Editing a minibinder against the amidase AmiD

The binder covers a largely hydrophobic surface of the N-acetylmuramoyl-L-alanine amidase AmiD, made of loops near the start of the chain and parts of neighboring helices. AmiD is a bacterial enzyme that cleaves peptidoglycan.

The target sequence is: MNILERYPDISPTLVLGHSDIAVGRKSDPGPKFPWHALYLKGVGAWFDDATRDTYLQQYNGTGIPARSDLLKLFKTYGYDVSGALTEQGFTHLVRAFQLHFRPETYDGIMDAQTAANLAALVHKYFP

The starting binder, 63 residues long, is: QYFIYIDPKYKGKKPLILSADYQDDPGEDYDWKVKMYDINDTDYYEIYLKKNGDIVRSEFYEN

All structures here are computed, and every effect on binding is a judgment drawn from a model's view of the interface, not a measurement. Each variant is built on the best design so far, called the baseline, and compared with it.

The binder's Pro15 sits in a loop just before its first strand and rests against target Leu14. What does P15F do? The modelled interaction gets weaker, and the variant has no reliable placement on the target. Proline restricts the backbone, so a phenylalanine may cost the loop its shape, or may be too bulky here.

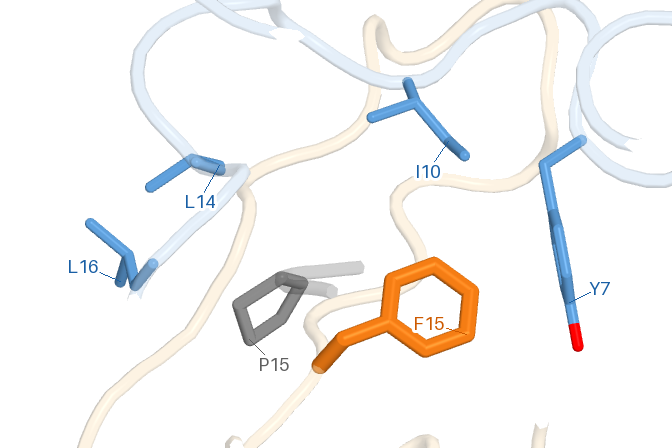
P15F is laid onto the earlier pose near target Tyr7, Ile10, Leu14 and Leu16, with the old side chain gray, the new one orange and target residues blue. Each close-up shows one of several predicted models, with close polar atoms joined by dashes; the discussion ignores those that don't recur across predictions.

Binder Leu16, in the first strand, packs against target Tyr7 and Ile10 and forms backbone hydrogen bonds with target Leu14 and Leu16. Binder Gly53, in a loop, grazes target Pro34, Ala37 and Lys41. How do L16V and G53W fare together? They come out behind in the prediction, with no dependable pose. Valine has less reach and tryptophan needs far more room, so either could be responsible.

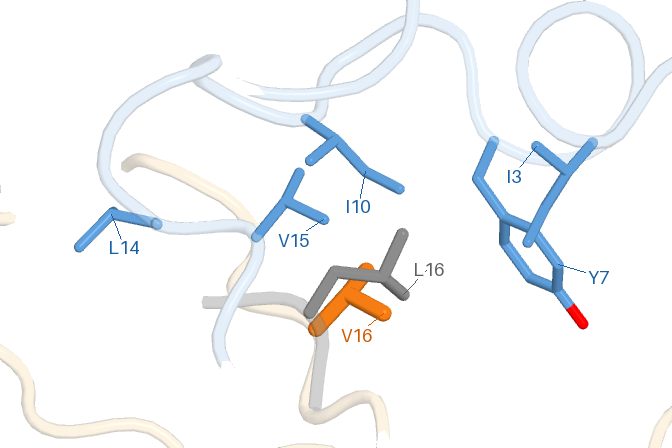
L16V is shown with target Ile3, Tyr7, Ile10, Leu14 and Val15.

What happens when K13D reverses the charge of a binder loop residue that lies against target Leu14? The variant is more likely to bind, by the model, and becomes the baseline. Asp13 makes no lasting target contact. Elsewhere, binder Tyr45 gains contacts with target Leu4 and the Arg6 backbone, Met36 trades target Ile3 for Val43, and Leu18 loses target Val15. The lysine's contact seems dispensable, though the gain has no clear structural cause.

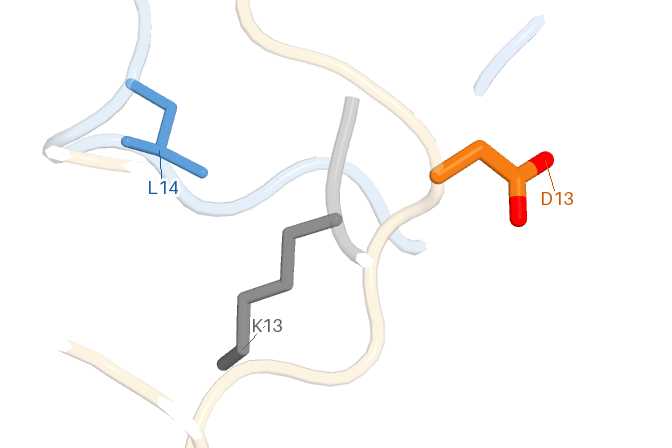
K13D is shown beside target Leu14.

Binder Ser19, in the first strand, only brushes target His18. What follows from S19E? The modelled interaction gets much weaker, and the model cannot settle on a pose. A longer, negatively charged side chain may be crowded here, or repelled by the nearby target Asp28.

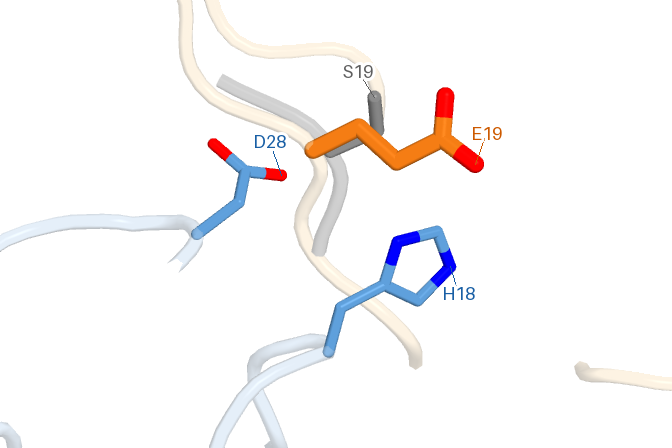
S19E is shown with target His18 and Asp28.

Binder Pro15 now lightly touches target Leu14 and Leu16. Binder Leu18, in the first strand, packs against target Pro29, Phe33 and Trp35, and its backbone bonds to target Leu16. What is the effect of P15L with L18Y? The pair falls far behind in the prediction and yields no trustworthy pose. One edit frees the backbone and the other puts a polar-tipped ring in a hydrophobic spot, but this variant cannot separate them.

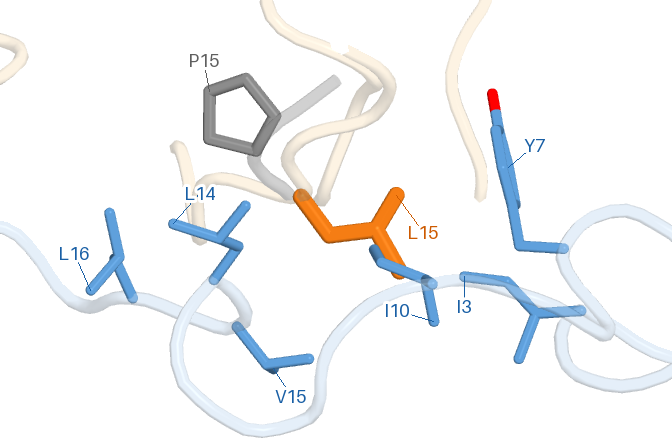
P15L is shown with target Ile3, Tyr7, Ile10, Leu14, Val15 and Leu16.

Binder Lys14, in a loop, skims target Ile10. Binder Tyr45, in the third strand, lies against target Ile3, Leu4, Arg6 and Tyr7 and hydrogen bonds to the backbone of Ile3 and Arg6. How does K14W with Y45F compare? It is less likely to bind, by the model. Trp14 still only skims Ile10, while Phe45 touches target Asn2, Ile3 and Arg6 without the hydrogen bonds. The salt bridge to target Arg6 also passes from binder Glu62 to Asp41. The missing hydroxyl is a plausible cause, though the tryptophan may contribute.

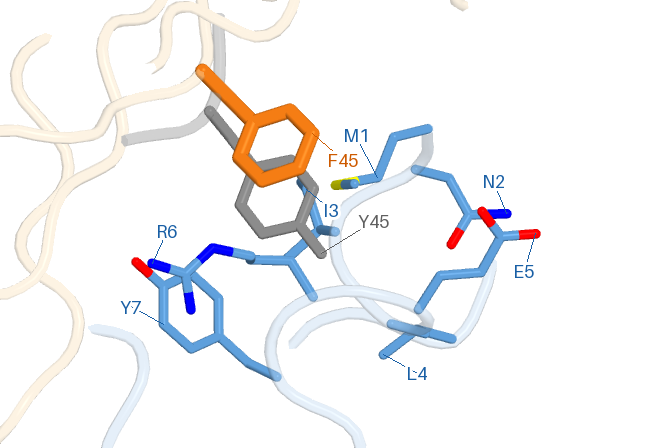
Y45F is shown with target Met1 through Tyr7.

What does L18Y do alone, replacing the binder leucine that meets target Pro29, Phe33 and Trp35? The modelled interaction weakens sharply, again without a credible pose. This edit is enough to do the damage, perhaps because the site suits a flexible aliphatic side chain better than a rigid ring with a hydroxyl.

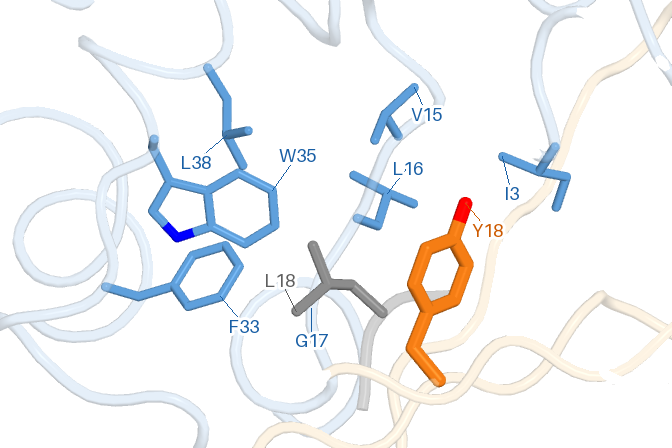
L18Y is shown with target Ile3, Val15, Leu16, Gly17, Phe33, Trp35 and Leu38.

In the binder's loops, Tyr5 has no consistent target contact and Lys14 just reaches target Ile10. Where do Y5D and K14S leave the design? It comes out ahead in the prediction, and both edits enter the baseline. Asp5 stays off the target and Ser14 touches Ile10 only faintly. Binder Leu18 regains target Val15, and Met36 and Ile47 pack against target Ile3, while Met36 loses Val43 and Tyr45 loses Leu4 and its bond to Ile3. The benefit looks indirect and cannot be assigned to either edit.

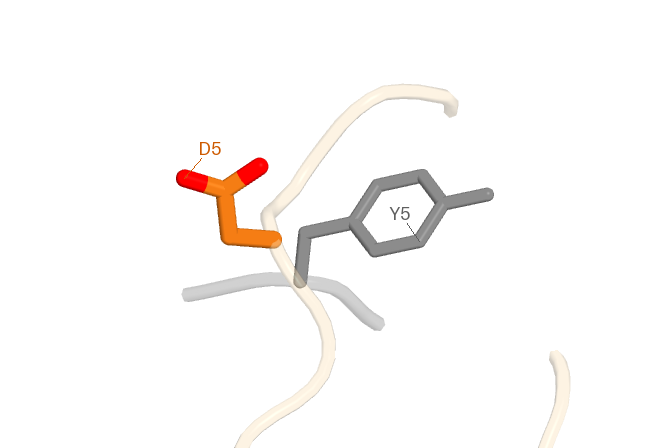
Y5D is shown with no target residue close enough to be drawn.

On this baseline, binder Leu18 nestles against target Val15, Phe33 and Trp35. How does L18Y fare in that setting? The variant is far less likely to bind, by the model. This time Tyr18 keeps those contacts and adds a backbone hydrogen bond to target His18. Binder Ala20 gains target Pro29, and Tyr45 loses target Tyr7. These shifts hardly explain so large a drop: touching the same residues need not mean fitting them well.

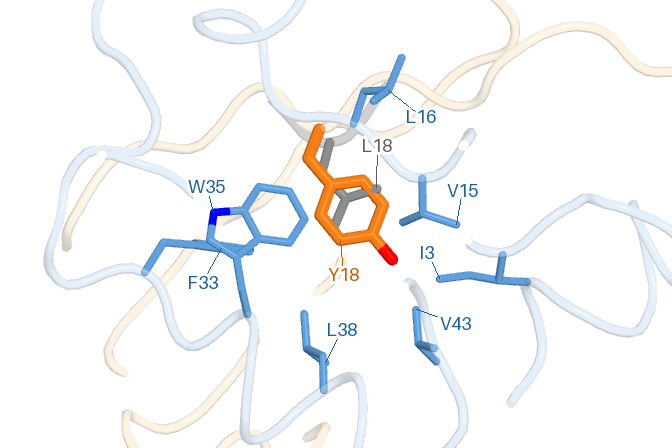
L18Y is shown with target Ile3, Val15, Leu16, Phe33, Trp35, Leu38 and Val43.

Binder Gln1 grazes target Tyr79 and Asp80, and binder Gly53 lies lightly against target Pro34, Ala37, Leu38 and Lys41. What comes of Q1N with G53I? The modelled interaction gets much weaker, and no convincing pose emerges. Both variants that replace Gly53 have lost ground, suggesting that this loop needs glycine's small size or flexibility, but each carries a second edit.

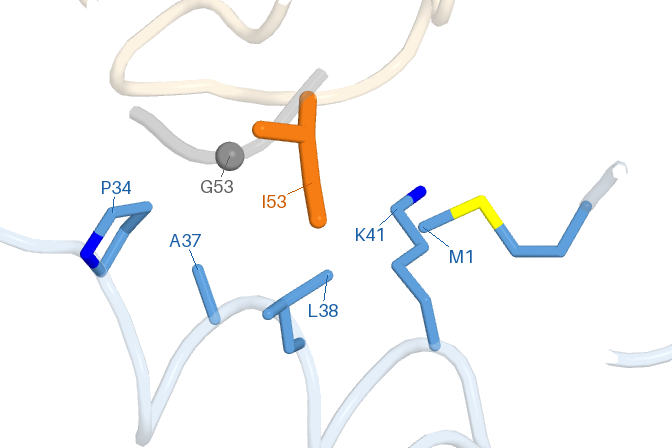
G53I is shown with target Met1, Pro34, Ala37, Leu38 and Lys41.

Binder Ile17, in the first strand, leans on target Ile21. What does removing one carbon with I17V do? The variant comes out behind in the prediction. Val17 still reaches Ile21 and also touches target His18. However, binder Leu18 exchanges target Val15 for Gly17 and Pro29, and Met36 and Ile47 lose target Ile3, although Tyr45 regains its bond there. The smaller side chain may let the binder settle less snugly.

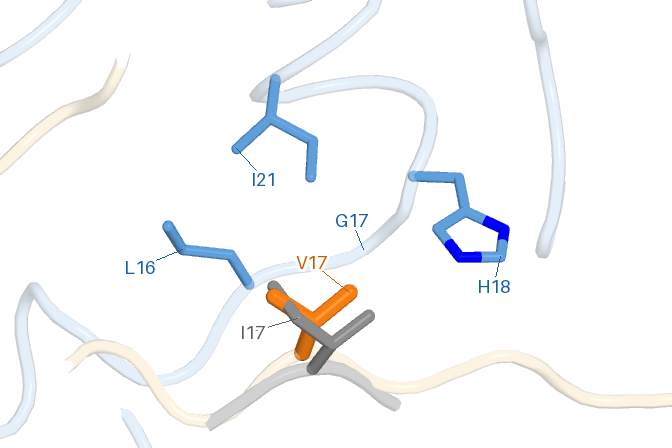
I17V is shown with target Leu16, Gly17, His18 and Ile21.

Binder Leu18 sits against target Val15, Phe33 and Trp35, while binder Tyr45 hydrogen bonds to target Arg6 and packs against Arg6 and Tyr7. What is the result of L18E with Y45Q? Binding becomes far less likely, by the model, and the pose is uncertain. Burying a charge among hydrophobic residues is usually costly, and glutamine lacks tyrosine's broad packing face, so both edits may contribute.

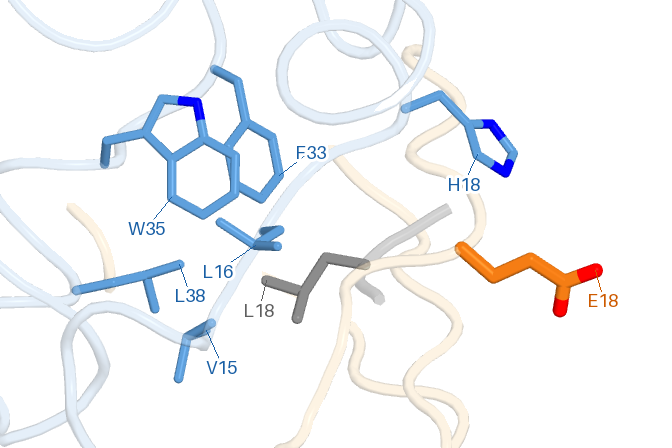
L18E is laid onto the earlier pose near target Val15, Leu16, His18, Phe33, Trp35 and Leu38.

Binder Tyr37, in the second strand, makes only a glancing contact with target His18. How does Y37H compare? The modelled interaction gets weaker. His37 has no stable target contact, binder Leu18 moves off target Val15, and Met36 and Ile47 lose target Ile3. The pattern resembles that of I17V, so the tyrosine may help position its neighbors.

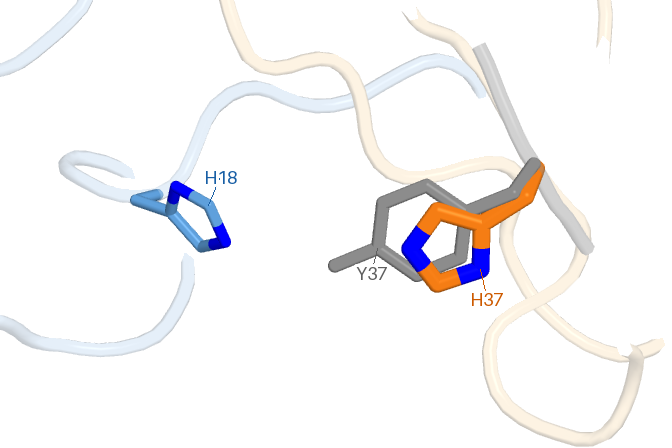
Y37H is shown beside target His18.

What happens when L16A trims the binder side chain that packs against target Tyr7 and Ile10? The variant lands far behind in the prediction. Ala16 keeps the backbone hydrogen bonds and touches target Ile10 and Val15, but misses Tyr7. Binder Ile17 also loses target Ile21, and Ile55 loses target Ile3. Strand pairing alone appears insufficient, and the leucine's reach probably matters, which would also fit the variant carrying L16V.

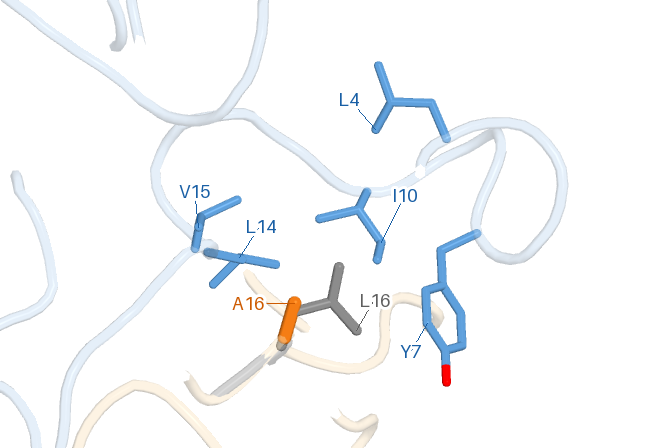
L16A is shown with target Leu4, Tyr7, Ile10, Leu14 and Val15.

Binder Asp38, in the second strand, hardly reaches target Tyr7. What does D38L bring? The modelled interaction gets stronger, and the edit joins the baseline. Binder Leu38 now packs against Tyr7, with no other contact changes. A nonpolar side chain probably suits the aromatic ring better than a carboxylate, which prefers to stay in water.

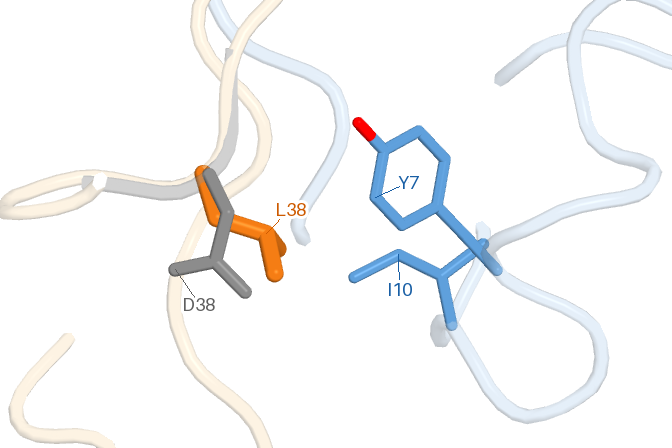
D38L is shown with target Tyr7 and Ile10.

Binder Val34, also in the second strand, rests on target Phe33. What is the effect of V34A? The variant is much less likely to bind, by the model. Ala34 no longer holds a target contact, and binder Tyr2, Leu18 and Met36 lose target Ile21, Val15 and Leu4, respectively. Valine's two extra methyl groups probably fill space beside Phe33, and its preference for strands may also steady the binder.

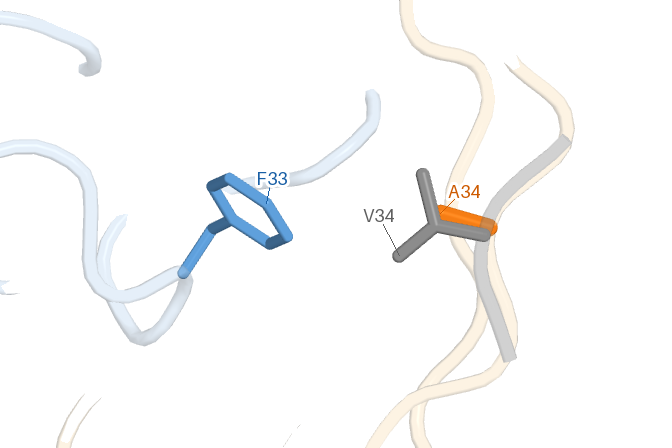
V34A is shown beside target Phe33.

In the binder's loops, Pro15 brushes target Leu14 and Leu16, and Asp41 has no persistent target contact. How do P15L and D41G fare together? They come out far behind in the prediction. The pose shifts: Leu15 packs against target Ile3, Ile10 and Val15 and takes over the backbone bonds to target Leu14 and Leu16. Binder Leu16 leaves target Tyr7 and Ile10 for Leu16, Gly17 and His18, while Gly41 stays clear of the target. The strand seems to have slipped by one residue.

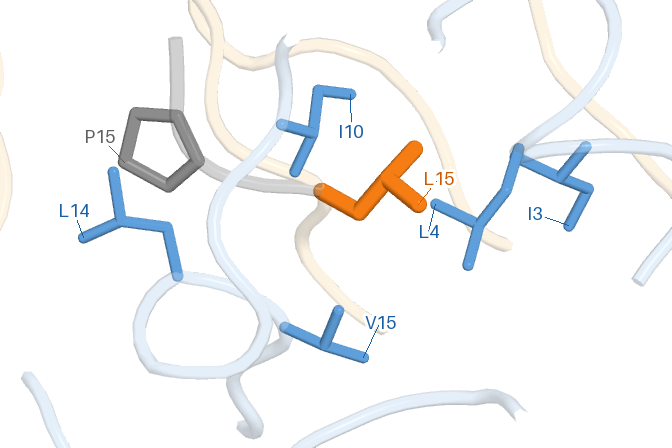
P15L is shown with the old binder laid onto the new pose, near target Ile3, Leu4, Ile10, Leu14 and Val15.

What does P15L do by itself at that lightly touching loop position? The modelled interaction again gets much weaker. The same shift appears, with Leu15 taking the backbone bonds and binder Leu16 leaving target Tyr7 and Ile10, so D41G is not needed to cause it. Proline has no backbone NH to donate, which may keep the strands from pairing in this alternative register. Phenylalanine would remove that safeguard too.

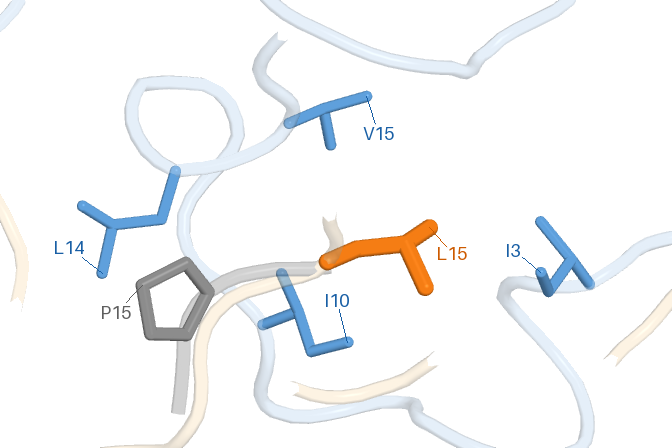
P15L is shown with the old binder laid onto the new pose, near target Ile3, Ile10, Leu14 and Val15.

The best design carries Y5D, K13D, K14S and D38L. It has a confidently modelled interface and comes out far ahead of the starting binder in the prediction.

Its sequence is: QYFIDIDPKYKGDSPLILSADYQDDPGEDYDWKVKMYLINDTDYYEIYLKKNGDIVRSEFYEN

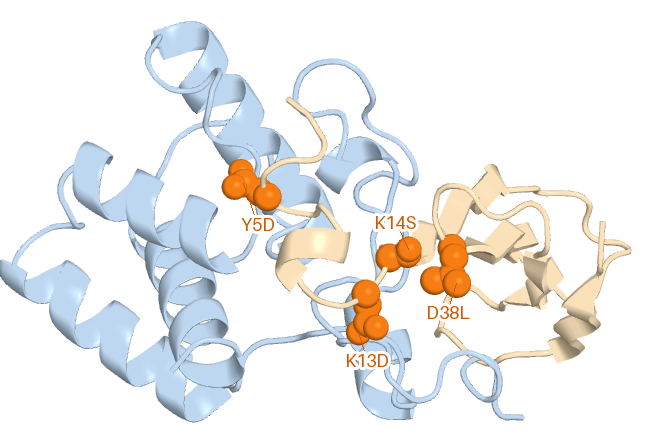
The final complex shows the target in pale blue and the binder in pale orange, with side chains that differ from the start as orange spheres.

For this target, the predictions favor a binder strand paired with the backbone of target Leu14 and Leu16, with hydrophobic side chains of the right size along and beside it. Binder Leu16 and Leu38 cover target Tyr7, Leu18 fits against target Val15, Phe33 and Trp35, and Val34 also meets Phe33. Proline is preferred at binder position 15, isoleucine at 17 and tyrosine at 37. Binder Tyr45, which bonds to target Arg6, and Gly53 seem worth keeping, though neither is edited alone. Binder Trp32 on target Phe33 and the salt bridge from Asp54 to target Lys41 appear in both the starting and final designs but are untested.

The predictions accept small polar or acidic residues at the peripheral binder positions 5, 13 and 14. They disfavor trimming positions 16, 17 or 34, putting tyrosine at 18 or glutamate at 19, and replacing Pro15 with a large hydrophobic residue.